Substitutions in a minibinder against epoxyqueuosine reductase QueH

The target is bacterial epoxyqueuosine reductase QueH: MLNLSQAAAPTGARPKILVHICCGPCSIMPLKKNLGDTAEVWGFFHNPNIHPLEEFKKRLAAVKALAGYLELNVIYDEAYSPMSFVKGVRGHTGVADGVPPFGKRCEYCYSERLEATAREASERGFDGFTSSLLYSRYQDHESIKRSGIEFARKYGIIFFYEDFRPLWQEGIDESKKLGLYRQKYCGCAYSKIERYSKKKSGKTVG

The starting binder has 74 residues: GKRELRRRFLRLLEEVREEHPTRETEEVIDFAISLLNYSAGFPEENFRRAVRDLAEHLFSVVGSELVDEFLRRL

Predicted starting complex, target first:
Amino acid sequence: MLNLSQAAAPTGARPKILVHICCGPCSIMPLKKNLGDTAEVWGFFHNPNIHPLEEFKKRLAAVKALAGYLELNVIYDEAYSPMSFVKGVRGHTGVADGVPPFGKRCEYCYSERLEATAREASERGFDGFTSSLLYSRYQDHESIKRSGIEFARKYGIIFFYEDFRPLWQEGIDESKKLGLYRQKYCGCAYSKIERYSKKKSGKTVG
Amino acid sequence: GKRELRRRFLRLLEEVREEHPTRETEEVIDFAISLLNYSAGFPEENFRRAVRDLAEHLFSVVGSELVDEFLRRL
Repeated sequence: MLNLSQAAAPTGARPKILVHICCGPCSIMPLKKNLGDTAEVWGFFHNPNIHPLEEFKKRLAAVKALAGYLELNVIYDEAYSPMSFVKGVRGHTGVADGVPPFGKRCEYCYSERLEATAREASERGFDGFTSSLLYSRYQDHESIKRSGIEFARKYGIIFFYEDFRPLWQEGIDESKKLGLYRQKYCGCAYSKIERYSKKKSGKTVG
Repeated sequence: GKRELRRRFLRLLEEVREEHPTRETEEVIDFAISLLNYSAGFPEENFRRAVRDLAEHLFSVVGSELVDEFLRRL
């Protein structure tokens, strides 16, 4: 449950919260736990890491389906720019050849998506933001939390932190009930190619 | 085998570079070569899957008929 006491508007109006959506299944529980009379919730689909185009389309379609089911307003970044993510990872890790280490490349990925969410929230007058990434048991939860705190400070808004990982199984069950496309990797080109190695190249589940 | 597939893919990359000489094309080709080299030690079937993925990525950026034909024959 988000701590809404920090977000209460001065006049008693519901706080307006922007929720970064990484994918349909991953965002069900973060979104459902925040929908209601206590907050005005919007989604933000921004995931430049997703590759290839067909996967991007499948994930976008799943989020649109979920948004329809939840009657949720979502801001969609539908730009597919496969090389923008690669360039960012190379810049952050300093690794231009081969596959940058898991963890380090993922720090960039969390940071870019959390910053984009914070910036969007600030520019559109939201009180703050959170992320469906906080639902994942396979992502670096502390790195995601640090990015949220950092960019909330940078943009002068609230990071509505909540640990959604205890809802992991419930989210899986809900996504299957809704018939949503269920992704098989985190979405990035590096994680996809690592799946073809006989030796595991790291934690690349989505 | 893997050596032949690698040669065919590298030839494709050069043909695409010649037909679509843009900065975006150079960037995606550089990325493709980087991951192709990473995949060199993969078992043959997995290497073929890696090459297919790289070609699909290239096609999504450039949209060349040469890449489409390569994918159909892969």

Every structure and every effect on binding described here is a computational prediction, not a measurement.

The first mutant makes V28N and N46F in the starting design, which serves as the parent sequence, and is predicted to bind far worse. In the parent, binder Val28 rests against target Met83, while binder Asn46 touches target Tyr196 and hydrogen-bonds to its backbone. The mutant cannot be placed reliably on the target. Making a hydrophobic contact polar and removing a hydrogen-bonding amide could both contribute.

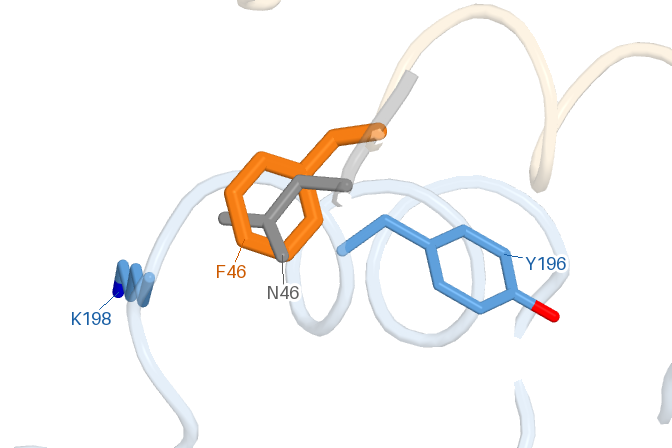
N46F beside target Tyr196 and Lys198, with the old side chain gray, the new one orange and target residues blue. The close-ups each come from a single predicted structure, whose polar contacts are dashed; some don't hold up in repeat predictions, and the text doesn't count them.

With Y38K and N46K, predicted affinity is far lower. Binder Tyr38 normally covers target Val99 and Ile193, a nonpolar patch that probably suits a ring better than a charged lysine. The Asn46 amide is also gone, and with no dependable bound model, the two effects cannot be separated.

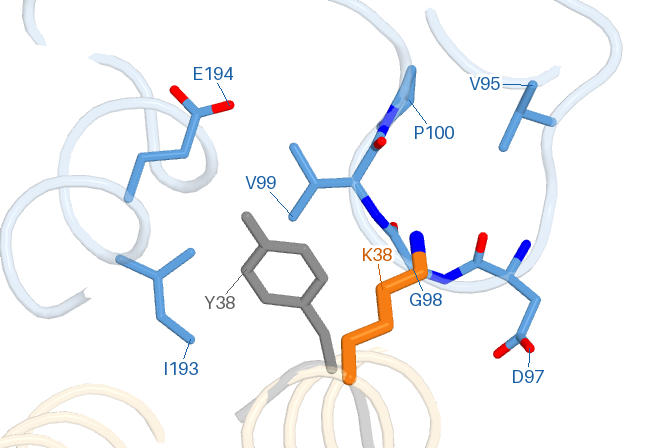
Y38K laid onto the parent's pose, near target Gly98, Val99 and Ile193.

The combination of D30A, N46T and S60F is computed to be strongly unfavorable. Alanine cannot keep the salt bridge from binder Asp30 to target Arg90, and threonine may not reach the backbone that Asn46 bonds to. Binder Ser60 only grazes target Leu53 and Tyr80. Whether phenylalanine fits there is unclear, as the modelled complex is uncertain.

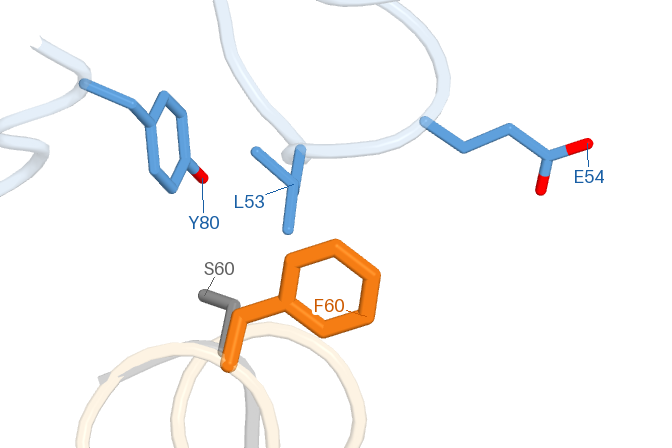
S60F laid onto the parent's pose, near target Leu53, Glu54 and Tyr80.

A mutant carrying L35V, F42L and N46I is predicted to bind worse. Binder Leu35 contacts target Gly98, Tyr190 and Ile193, whereas the shorter valine meets only Ala189. Binder Phe42 spans target Ile193, Tyr196 and Ser197, of which leucine keeps just Ile193. Binder Ile46 still touches target Tyr196 but loses the backbone hydrogen bond, and binder Asp53 loses its own bond to that tyrosine. The cost seems spread across a thinner interface.

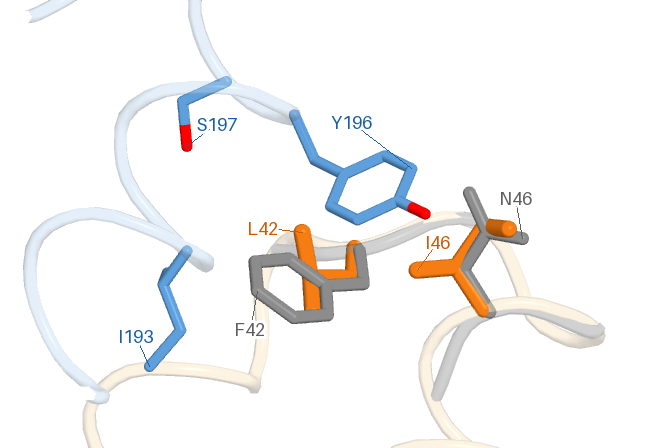
F42L and N46I near target Ile193, Tyr196 and Ser197, with the parent laid onto the new pose.

E27I, F31M and L35V together give much lower predicted affinity. In the parent sequence, binder Glu27 forms a salt bridge with target Lys87, and binder Phe31 sits against target Met83, Val86 and Tyr190. No reliable complex emerges, perhaps because the binder's second helix loses a charge pair while its hydrophobic face is reshaped.

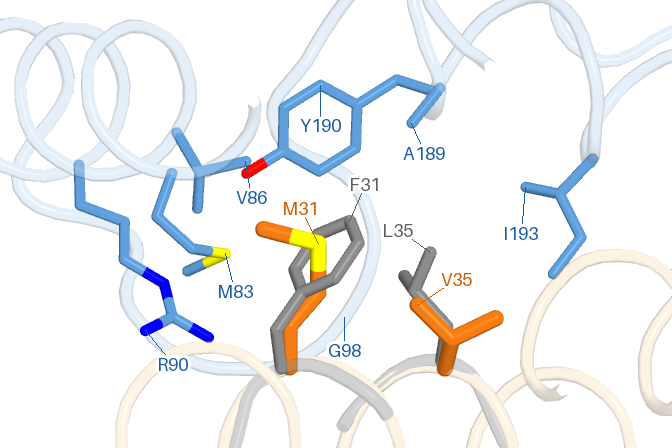
F31M and L35V laid onto the parent's pose, near target Met83, Val86, Tyr190 and Ile193.

Pairing F31R with L54A is computed to be highly unfavorable. Arginine brings a charge to the hydrophobic patch that Phe31 occupies, close to positive target Lys87 and Arg90. Binder Leu54 hardly reaches target Ile193, so trimming it might matter more to the binder's own packing. Both explanations are inferences, since the mutant's placement is unresolved.

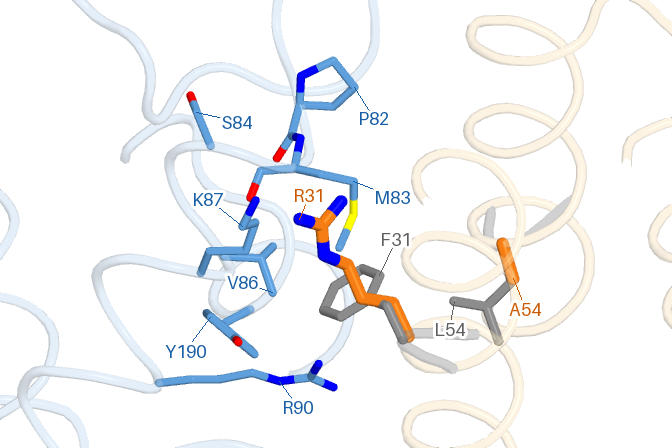
F31R and L54A laid onto the parent's pose, with target Met83, Val86, Lys87 and Arg90.

The mutant with V28F, F42T and S60L is predicted to bind much worse. Threonine is probably too small to replace binder Phe42 across target Ile193, Tyr196 and Ser197, while larger residues at binder positions 28 and 60 might crowd target Met83 and Tyr80. There is no trustworthy structure to decide among these causes.

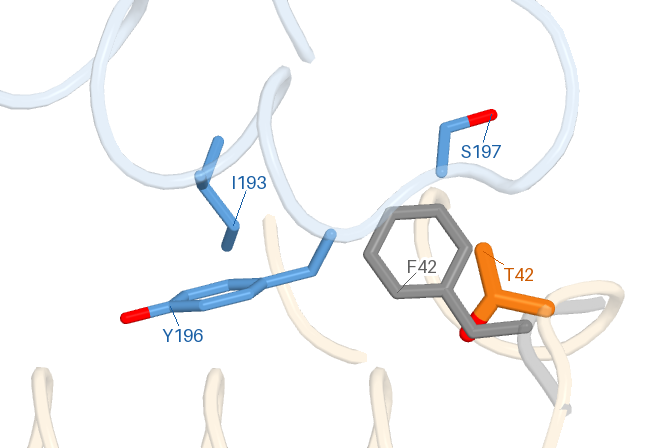
F42T laid onto the parent's pose, near target Ile193, Tyr196 and Ser197.

For P43E, N46F and D53W, predicted affinity is far lower. Binder Pro43 lies against target Lys198, and binder Asp53 both pairs with target Lys192 and hydrogen-bonds to target Tyr196. Bulky rings at positions 46 and 53 would dismantle the polar network around that tyrosine, and replacing proline may loosen the binder's loop. The mutant finds no well-defined position on the target.

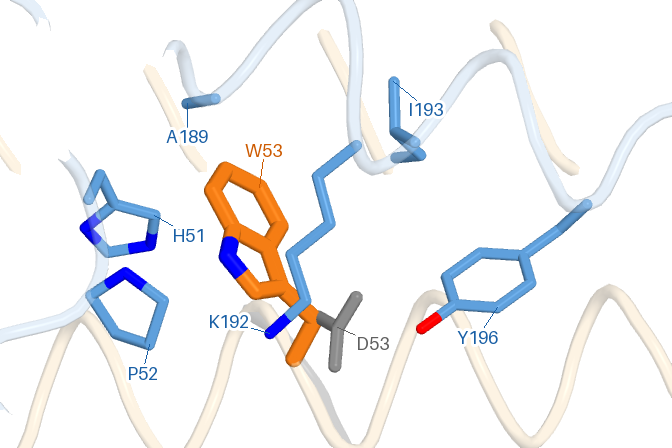
D53W laid onto the parent's pose, near target His51, Lys192 and Tyr196.

D30Y with F42Y leaves predicted affinity about the same. Binder position 30 trades its salt bridge to target Arg90 for packing against target Met83. Binder Tyr42 keeps target Tyr196 and Ser197 but leaves Ile193, and binder Glu56 comes near the like-charged target Glu54. Gains and losses may roughly cancel, and neither substitution is kept.

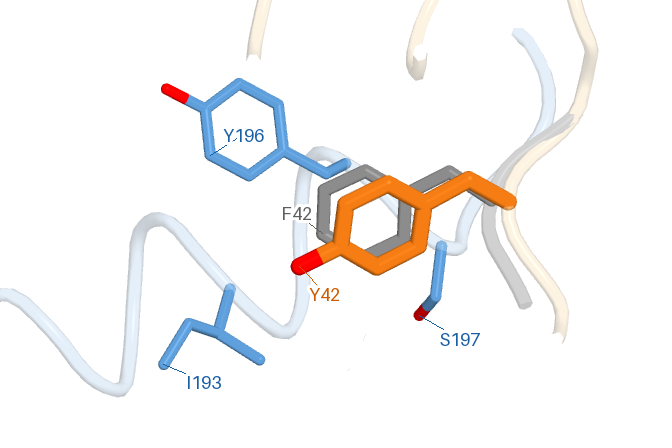
F42Y near target Ile193, Tyr196 and Ser197, with the parent laid onto the new pose.

The set F31M, Y38T and F42Y is computed to be roughly neutral. Binder Met31 holds target Met83 and Val86, exchanging Tyr190 for Pro82. Binder Thr38 touches target Gly98 and Val99, while binder Tyr42 retains the phenylalanine's contacts and adds a hydrogen bond to the backbone of target Ile193. In this setting, positions 31 and 38 apparently need not be aromatic. The parent sequence is unchanged.

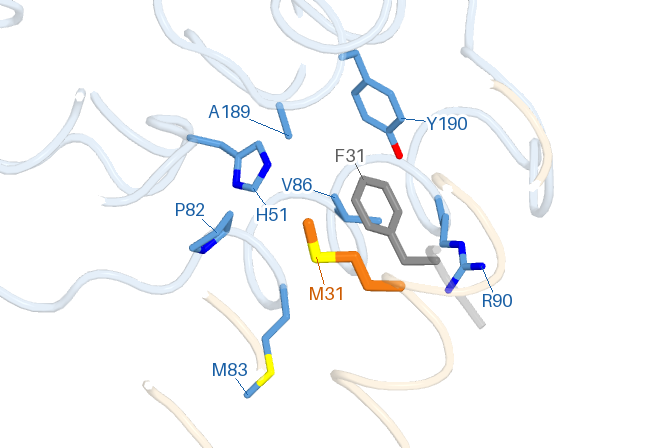
F31M among target Pro82, Met83, Val86 and Tyr190.

With F31R and D53N, the design is predicted to bind far worse. Arginine again replaces a hydrophobic contact with target Met83 and Val86, and neutral asparagine cannot form the salt bridge to target Lys192. No credible bound arrangement is found. The repeat casts suspicion on binder Arg31, although it is not tested alone.

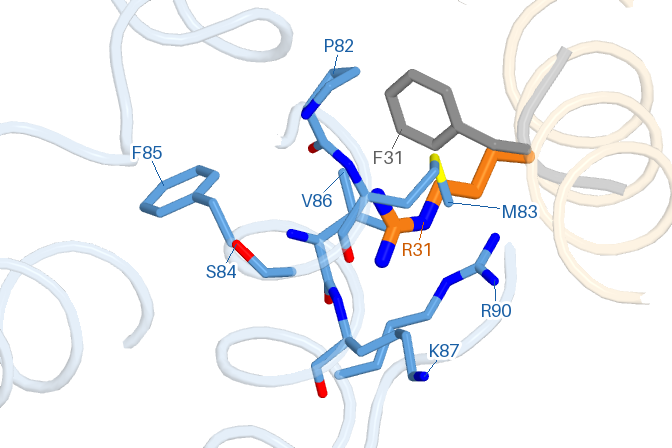
F31R laid onto the parent's pose, near target Met83, Val86, Lys87 and Arg90.

A mutant carrying D30A, S34R and L35M is predicted to bind better. Binder Ala30 gives up the salt bridge to target Arg90 and only brushes Met83. Where binder Ser34 hydrogen-bonds to target Asp97 and the Gly98 backbone, arginine bonds to the backbone of target Ala96 and lies against Arg90 despite their like charges. Binder Met35 keeps target Ile193 and swaps Gly98 and Tyr190 for His51, while binder Glu56 approaches target Glu54. Longer, flexible side chains may fit better, but these mixed contacts do not clearly explain the gain. This mutant becomes the parent sequence.

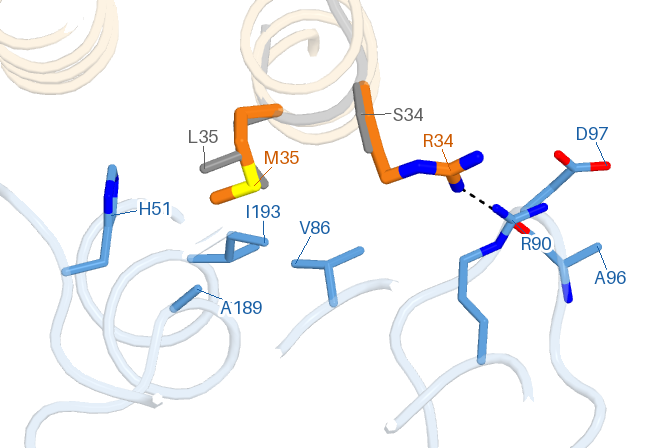
S34R and L35M near target His51, Arg90, Ala96 and Ile193, with the earlier binder laid onto the new pose.

Adding M35I, Y38W and H57F to this parent lowers predicted affinity. Binder Ile35 contacts target Tyr190 and Ile193 but not His51. Binder Trp38 keeps target Val99 and Ile193 and adds Glu194, but loses the Tyr190 contact and Gly98 backbone hydrogen bond that tyrosine makes in this parent. Binder His57 touches target Tyr80, whereas phenylalanine nestles among target His51, Pro82, Met83, Val86 and Ala189. The binder shifts, so its Glu27 and Val28 regain target Lys87 and Met83, while its Phe31 leaves target His51, Pro82 and Met83. The losses seemingly outweigh the new packing, and nothing is carried forward.

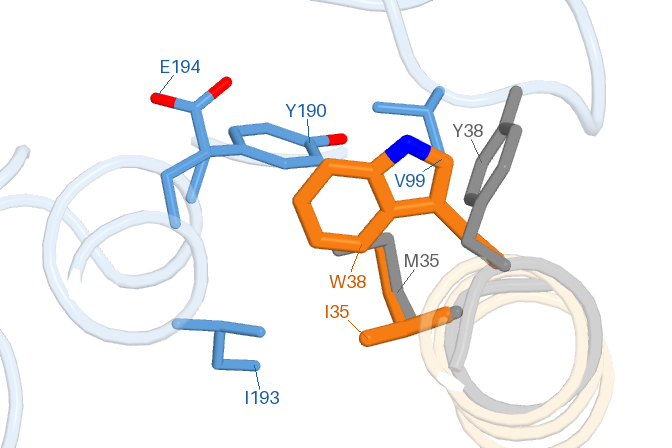
Y38W and M35I near target Val99, Tyr190, Ile193 and Glu194, with the parent laid onto the new pose.

Together, F31E, R34Y and L54D are computed to be strongly unfavorable. Glutamate puts a charge where binder Phe31 meets target His51, Pro82 and Met83, and tyrosine displaces the arginine bonded to target Ala96. Binder Leu54 scarcely contacts target His51, so aspartate may instead disturb the binder's fold. The modelled complex is too uncertain to confirm any of this.

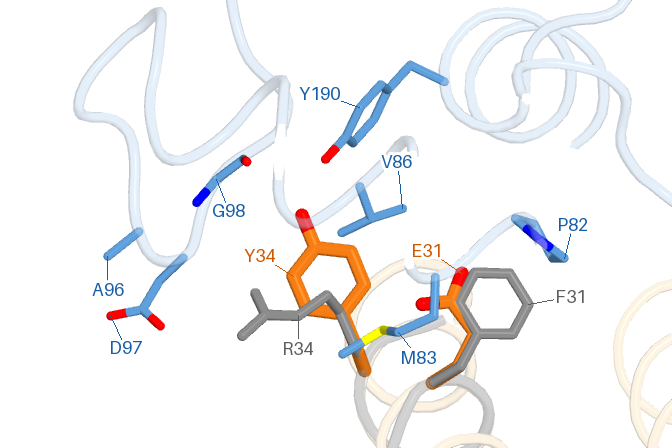
F31E and R34Y laid onto the parent's pose, near target Pro82, Met83, Ala96 and Asp97.

With A30D and H57F, predicted affinity is higher, and both substitutions are kept. Binder Asp30 restores the salt bridge to target Arg90. Binder Phe57 again leaves target Tyr80 for the largely nonpolar pocket of His51, Pro82, Met83, Val86 and Ala189, which plausibly suits it better than it does histidine. As the binder shifts, its Glu27 pairs with target Lys87 and its Val28 meets target Met83. Binder Phe31 leaves target His51 and Pro82 and takes over from binder Arg34 in packing against target Arg90. Neither substitution can be credited alone.

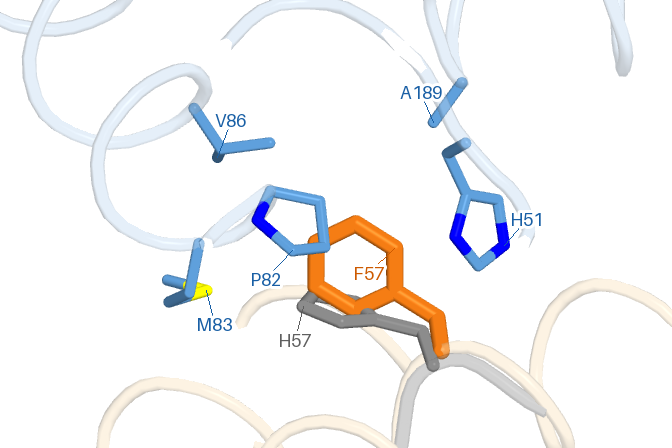
H57F among target His51, Pro82, Met83, Val86 and Ala189, with the earlier binder laid onto the new pose.

This mutant is the best design overall. It is predicted to bind better than the start, from which it differs by S34R, L35M and H57F: GKRELRRRFLRLLEEVREEHPTRETEEVIDFAIRMLNYSAGFPEENFRRAVRDLAEFLFSVVGSELVDEFLRRL

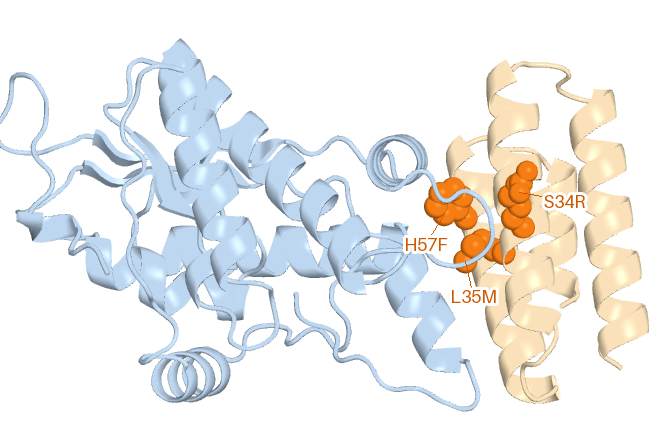
The final complex, with the target pale blue, the binder pale orange and the S34R, L35M and H57F side chains as orange spheres.

The predictions favor a hydrophobic center edged with polar contacts. Binder Val28, Phe31, Phe57 and Val61 gather around target Met83, with Phe57 filling the adjoining pocket. Binder Met35, Phe42 and Ala50 cover target Ile193, and binder Tyr38 lies over target Gly98 and Val99. Position 31 appears to need a sizeable nonpolar side chain, 35 a long nonpolar one, 38 an uncharged one and 42 a ring. Methionine at 31, threonine at 38 and tyrosine at 42 are tolerated together.

At the rim, the favored design pairs binder Glu27, Asp30, Arg34 and Asp53 with target Lys87, Arg90, Asp97 and Lys192 respectively, though the Asp30 bridge is dispensable in some combinations. Binder Asn46 and Asp53 hydrogen-bond to target Tyr196, and every mutant replacing either is predicted to bind worse. The predictions also discourage charge at binder position 31, valine or isoleucine at 35, lysine or tryptophan at 38, and loss of Leu54. Because every mutant combines substitutions, each of these preferences remains an inference.